Engineer: What is the target? These are the sequences I have.

Target: MKLRLLPLITLLTGTMISLLSWAQPAQKLALSPIGQSTEATATAENALPELLNLQQDAQIAGDRFALILVSQPDCQYCELITREILQPMQLSGKYDKKLLFRKLTIFDGSKTIIDFNGDPVDATAFASRYNSAFTPTLLFVDPNDGKVLTDKMVGINTVDLYGFYVDRAVNKARKALRYKLLASN

Starting minibinder, 67 residues: MTIYQKVLALFYKYAFEFKNKKLEKKFIEAFLKFKKSAKKNGGNYDEEEEKYIEKMIKKIIKEDKKQ

Folding the sequences together gives this model.
């Protein structure tokens, strides 16, 4: 599938939703109190679970892999990928039986996590083992032993279709994990 | 969770490998039009528009499965 073909067509056509339709939705939203914190609270309501303990994650994962967002404080593009891609994916329910969403925060003092063997490890050092001390980065790993299931995704471009690239990477990681589990019998 | 994020969730929920390339193109065009419109309107939508978009997505999916 070639995802780049569609941006050109969208620019030239009228919208399925007329400009008048958009005005009416804005009118309904204007009935909500301006500056109300409820919408900000709703946006933060489904924050990604922190990666804290990989042994615990392995115990609860079953046949799911870990999708790890390598993030850091004050990372604008980490917030973008969280808001536009990962939180919507969580909300969709499609991934509930496929993966665990986790956020690994690096460059945040001496933050530690529990490694696969139960030992504490510095969060930044952990990310560096995957050459992934860059934010945002998406890692696709088996929580039992840390094996990489498909290629990491470093950074985020401004291509609106990036979330569909993430969905494809999820499918590849899911397939690799299933094969790995069958081979370990 | 905003209405904007709920609509993004619908597109990810129903994303799959289409058999019909014309229907895949229609699905992607709908997604891109939604995102362009959301940038223009600051992401202000209501529940009626969410319902309309879901119905449209399901129609595309149903037609592809008939292939």

Analyst: It is a thioredoxin family protein from Aliamphritea, possibly a single domain. The site spans the target's helical stretches R83 to S92 and D160 to R168, plus loop residues K94 and Y95, mixing hydrophobic and charged side chains. All structures, gains and losses here are computed estimates, not measurements.

Engineer: What does I28F do in the binder's second helix?

Analyst: I28 rests against the target's L161 and F164. The edit is computed to be strongly unfavorable. F28 holds no stable contact and the binder docks differently, suggesting that the ring is too bulky here.

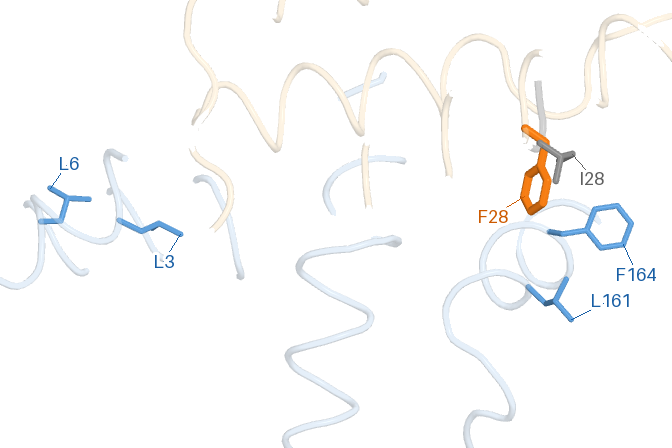
I28F near target L3, L6, L161 and F164, with the old side chain gray, the new one orange and target residues blue. Throughout, dashed lines are the polar contacts of just the one model drawn; the text counts only contacts that most of the models share.

Engineer: And A15V, in the loop after the first helix?

Analyst: A15 touches target F164, and its backbone hydrogen-bonds to target K94. Predicted affinity is lower than for the starting design. Valine still meets F164, but the backbone bond disappears, and the binder moves, losing Q5's hydrogen bonds to target R83 and Q87. The loop may have little room beyond a methyl group.

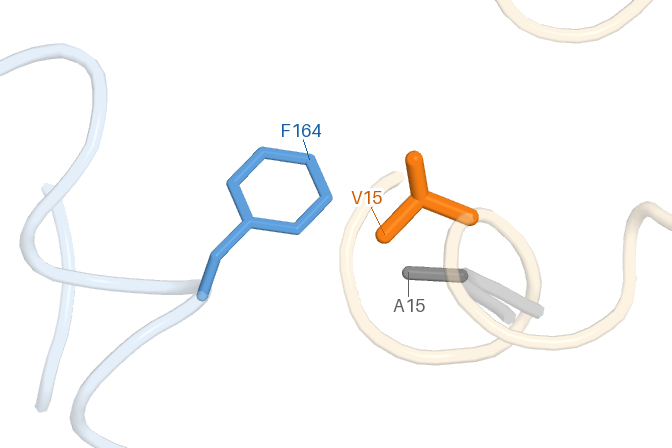
A15V beside target F164, with the old binder laid onto the new pose.

Engineer: What about Y4F with Y52G?

Analyst: Y4 lies against target E84 and hydrogen-bonds to it, while Y52, in the third helix, has no lasting target contact. The pair comes out behind in the prediction. F4 still touches E84 but lacks the hydroxyl for that bond. Glycine could also weaken the helix, so either edit may be responsible.

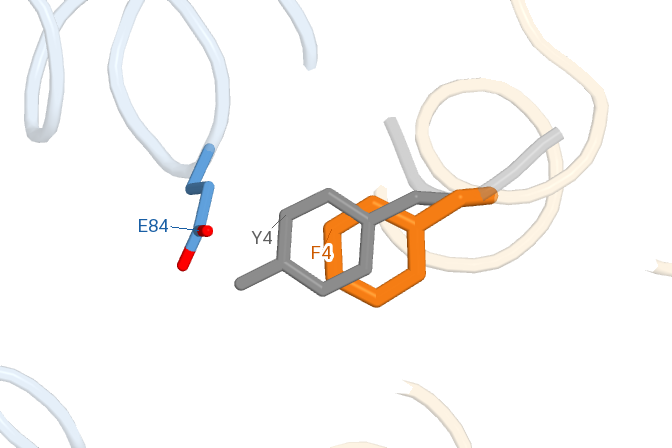
Y4F beside target E84.

Engineer: How does D46E fare?

Analyst: D46 is a binder loop residue with no regular target partner. Predicted binding is about unchanged, so the start remains the running best. The longer acid reaches target K2 as the binder repositions, apparently to little effect.

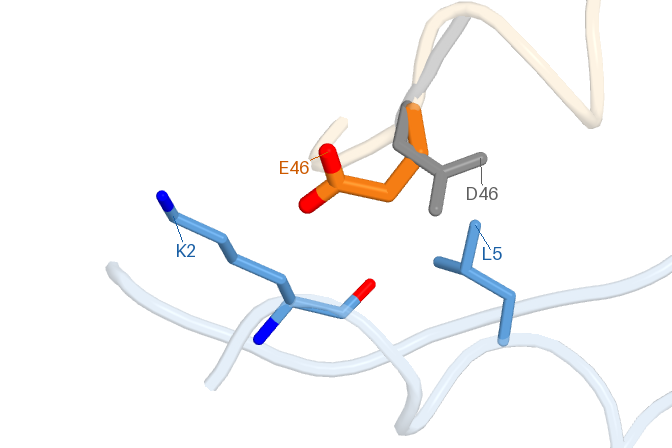
D46E near target K2 and L5, with the old binder laid onto the new pose.

Engineer: What happens with A9K and F31Y together?

Analyst: A9 nestles among target P88, L91 and S92, and F31 meets target L161 and F164. This is a large predicted loss. The binder adopts another orientation, where K9 loses P88, and Y31 gives up L161 while hydrogen-bonding to the backbone of target D160. Both edits add size and polarity to hydrophobic contacts, a plausible cause, though their effects cannot be separated.

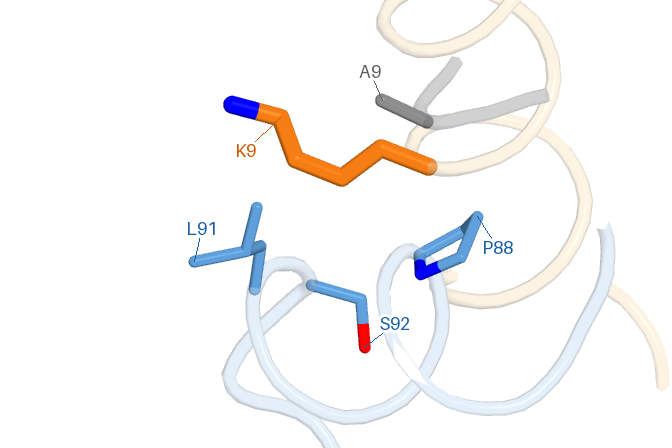
A9K beside target P88, L91 and S92, with the old binder laid onto the new pose.

Engineer: And A9I alone?

Analyst: It replaces the same methyl group against target P88, L91 and S92, and is predicted to impair binding severely. Isoleucine reaches those same residues, but the binder sits differently. Since this side chain is nonpolar, size is the likelier problem: alanine probably lets the helices approach closely.

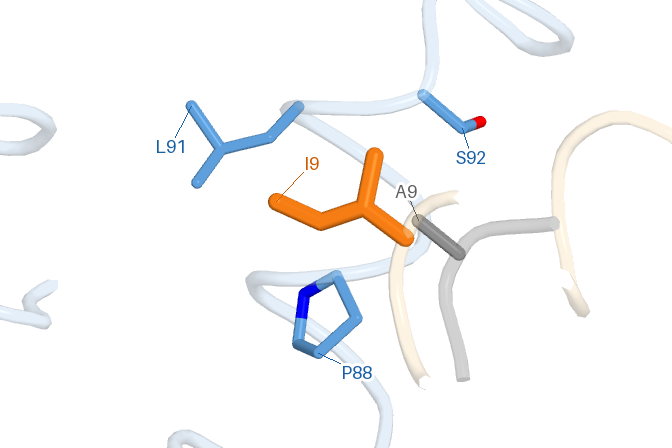
A9I beside target P88, L91 and S92.

Engineer: What do M1V and Y45I do?

Analyst: M1 touches target N46, Q87 and L91, while the binder's Y45 only grazes target L29. The design comes out ahead in the prediction and becomes the running best, carrying both edits forward. The binder adjusts its position, V1 retains only L91, and I45 has no persistent contact. These contacts do not explain the gain, and neither edit can be credited alone.

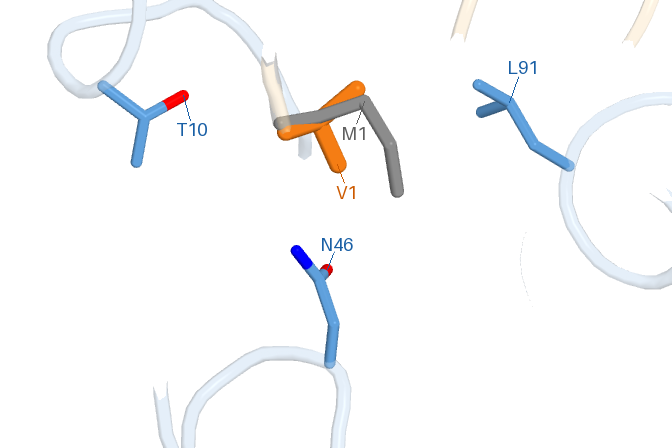
M1V near target T10, N46 and L91, with the old binder laid onto the new pose.

Engineer: What about Y4R with A15F?

Analyst: Y4 hydrogen-bonds to target E84, and A15 contacts target K94 and F164. Predicted affinity is much lower than for the running best. R4 forms a salt bridge with E84 and F15 keeps the backbone bond to K94, yet binder positions 12, 15 and 27 all lose F164. A bulky ring may pry the loop off that patch, though arginine could contribute too.

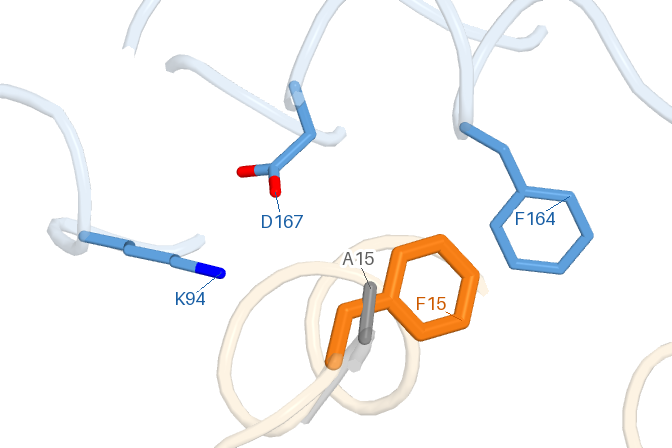
A15F near target K94, F164 and D167.

Engineer: How do Y12F and G42A turn out?

Analyst: Y12 sits among target I85, P88, M89, G163 and F164. It hydrogen-bonds to the backbone of target E84, and through its own backbone to target K94. G42 has no stable contact. The combination is computed to be unfavorable. F12 preserves everything except the E84 bond, which suggests the hydroxyl matters, although A42, still off the interface, might strain its loop.

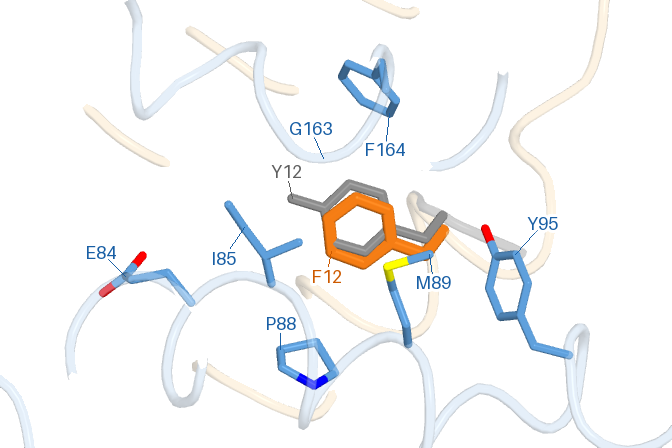
Y12F among target E84, I85, P88, M89, Y95, G163 and F164.

Engineer: And Y12L with N44S?

Analyst: This replaces the same tyrosine between the target's helices, plus a loop asparagine with no regular partner. The result is a predicted loss. L12 lacks the E84 bond and no longer reaches I85, while S44 stays off the interface. The missing hydroxyl is common to both position 12 variants, though each comes with another edit.

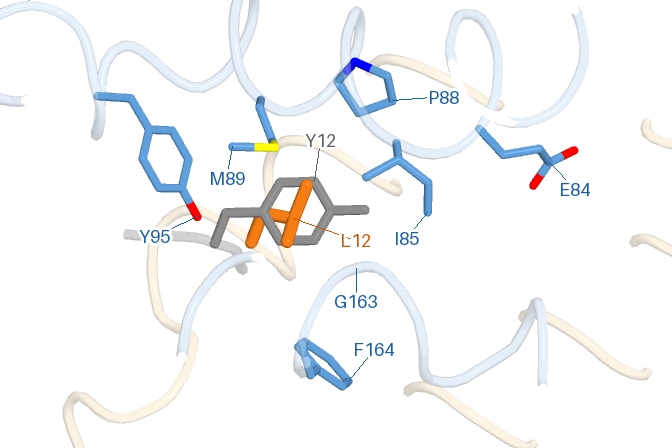
Y12L among target E84, I85, P88, M89, Y95, G163 and F164.

Engineer: What does I60L do in the third helix?

Analyst: I60 makes no sustained contact with the target. The edit is predicted to improve binding, and it joins the running best. L60 makes none either, but binder E17 gains a salt bridge with target K94 and A15 reaches target D167. Around target D160, binder L32 loses contact and K35 trades its salt bridge for simple contact. Leucine suits helices well and may settle the binder's fold, so the effect is presumably indirect.

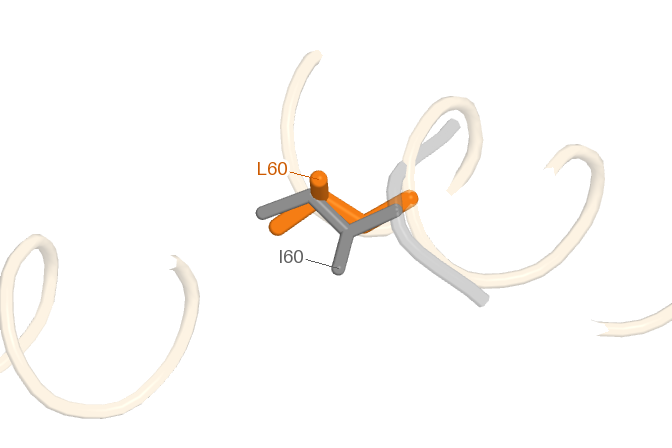
I60L, with no target residue close enough to be drawn.

Engineer: What about G43N?

Analyst: G43, in a binder loop, has no consistent target partner. The prediction is essentially level, and the edit is not kept. N43 just brushes target E84, probably too lightly to matter.

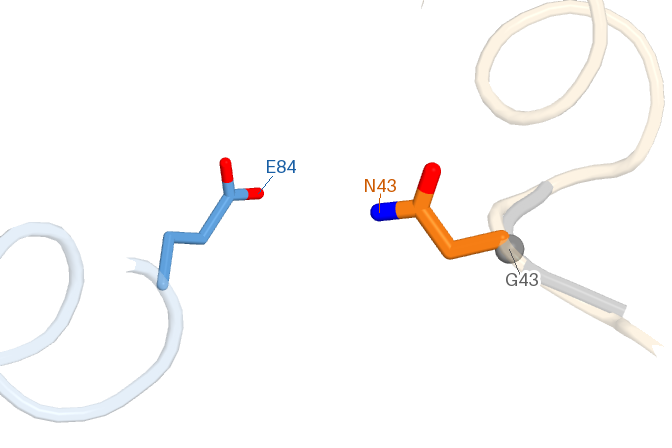
G43N near target E84, with the old binder laid onto the new pose.

Engineer: And V1R with T2Y?

Analyst: V1 lightly touches target E45 and L91, and T2 has no stable contact. This design comes out behind the running best in the prediction. R1 holds no partner, Y2 takes up L91, and binder K35 loses target D160. The larger residues may nudge the binder out of place, but their shares are unclear.

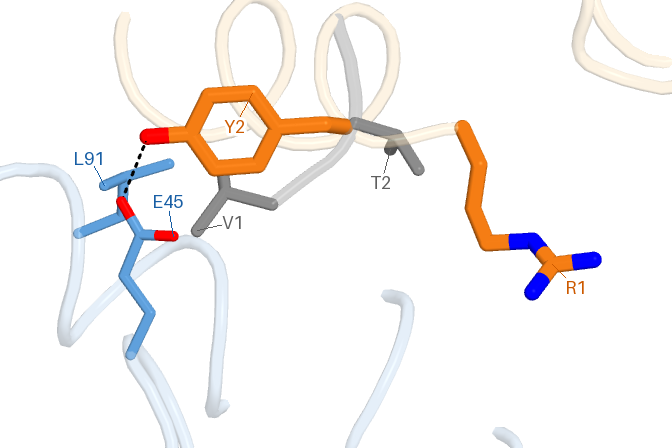
V1R and T2Y near target E45 and L91, with the old binder laid onto the new pose.

Engineer: How does K6F fare?

Analyst: K6 leans on target L91. The edit is computed to be highly unfavorable. F6 makes no lasting contact, and the binder slides, losing Y12's backbone bond to target K94 and A15's contact with target D167. Lysine's flexible chain can probably lie along L91 in a way that a rigid ring cannot.

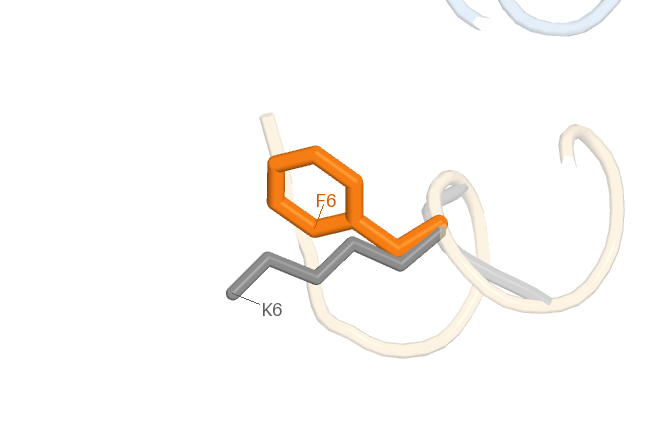
K6F, with the old binder laid onto the new pose and no target residue close enough to be drawn.

Engineer: What happens with A15Q?

Analyst: A15 touches target F164 and D167, with its backbone bonded to target K94. The edit is predicted to impair binding. Glutamine keeps all of this and adds a hydrogen bond to target Y95, but binder Y12 loses its K94 bond and F31 loses target D160. As with valine and phenylalanine, extra bulk here seems to disturb contacts elsewhere.

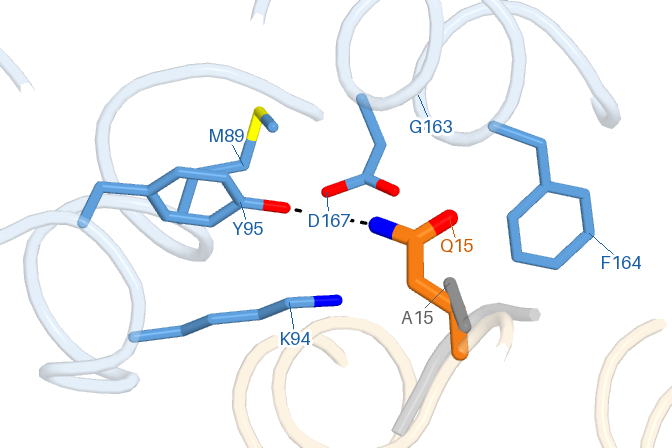
A15Q among target M89, K94, Y95, G163, F164 and D167, with the old binder laid onto the new pose.

Engineer: Which design is best overall?

Analyst: The one with M1V, Y45I and I60L. Its predicted affinity is much higher than the start's, and its interface is modelled with confidence.

Final sequence: VTIYQKVLALFYKYAFEFKNKKLEKKFIEAFLKFKKSAKKNGGNIDEEEEKYIEKMIKKLIKEDKKQ

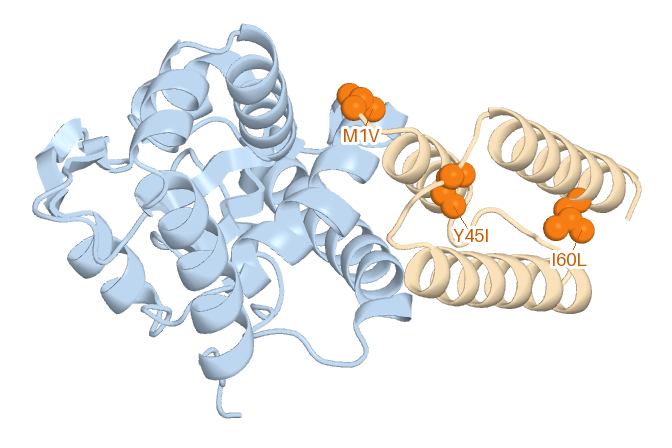
The final complex, with the target pale blue, the binder pale orange and side chains that differ from the start as orange spheres.

Engineer: So what does this target want from a binder?

Analyst: The predictions favor a closely fitting first helix. That means tyrosines at binder positions 4 and 12 to hydrogen-bond with target E84, though neither is tested alone, a small alanine at 9 against target P88, L91 and S92, and lysine at 6 along L91. In the following loop they favor alanine at 15, beside target F164 and K94.

On the second helix they favor keeping hydrophobic I28 and F31 over the target's L161 and F164 patch. Binder Q5 supplies hydrogen bonds to target R83 and Q87, while E17, K35 and K39 pair with target K94, E84 and D160 respectively, although no edit tests them.

The predictions argue against enlarging positions 9 and 15, placing phenylalanine at 6 or 28, or adding a polar bond at the expense of the surrounding fit. The predicted gains come from edits at the rim of the interface or away from it, with the central residues left intact.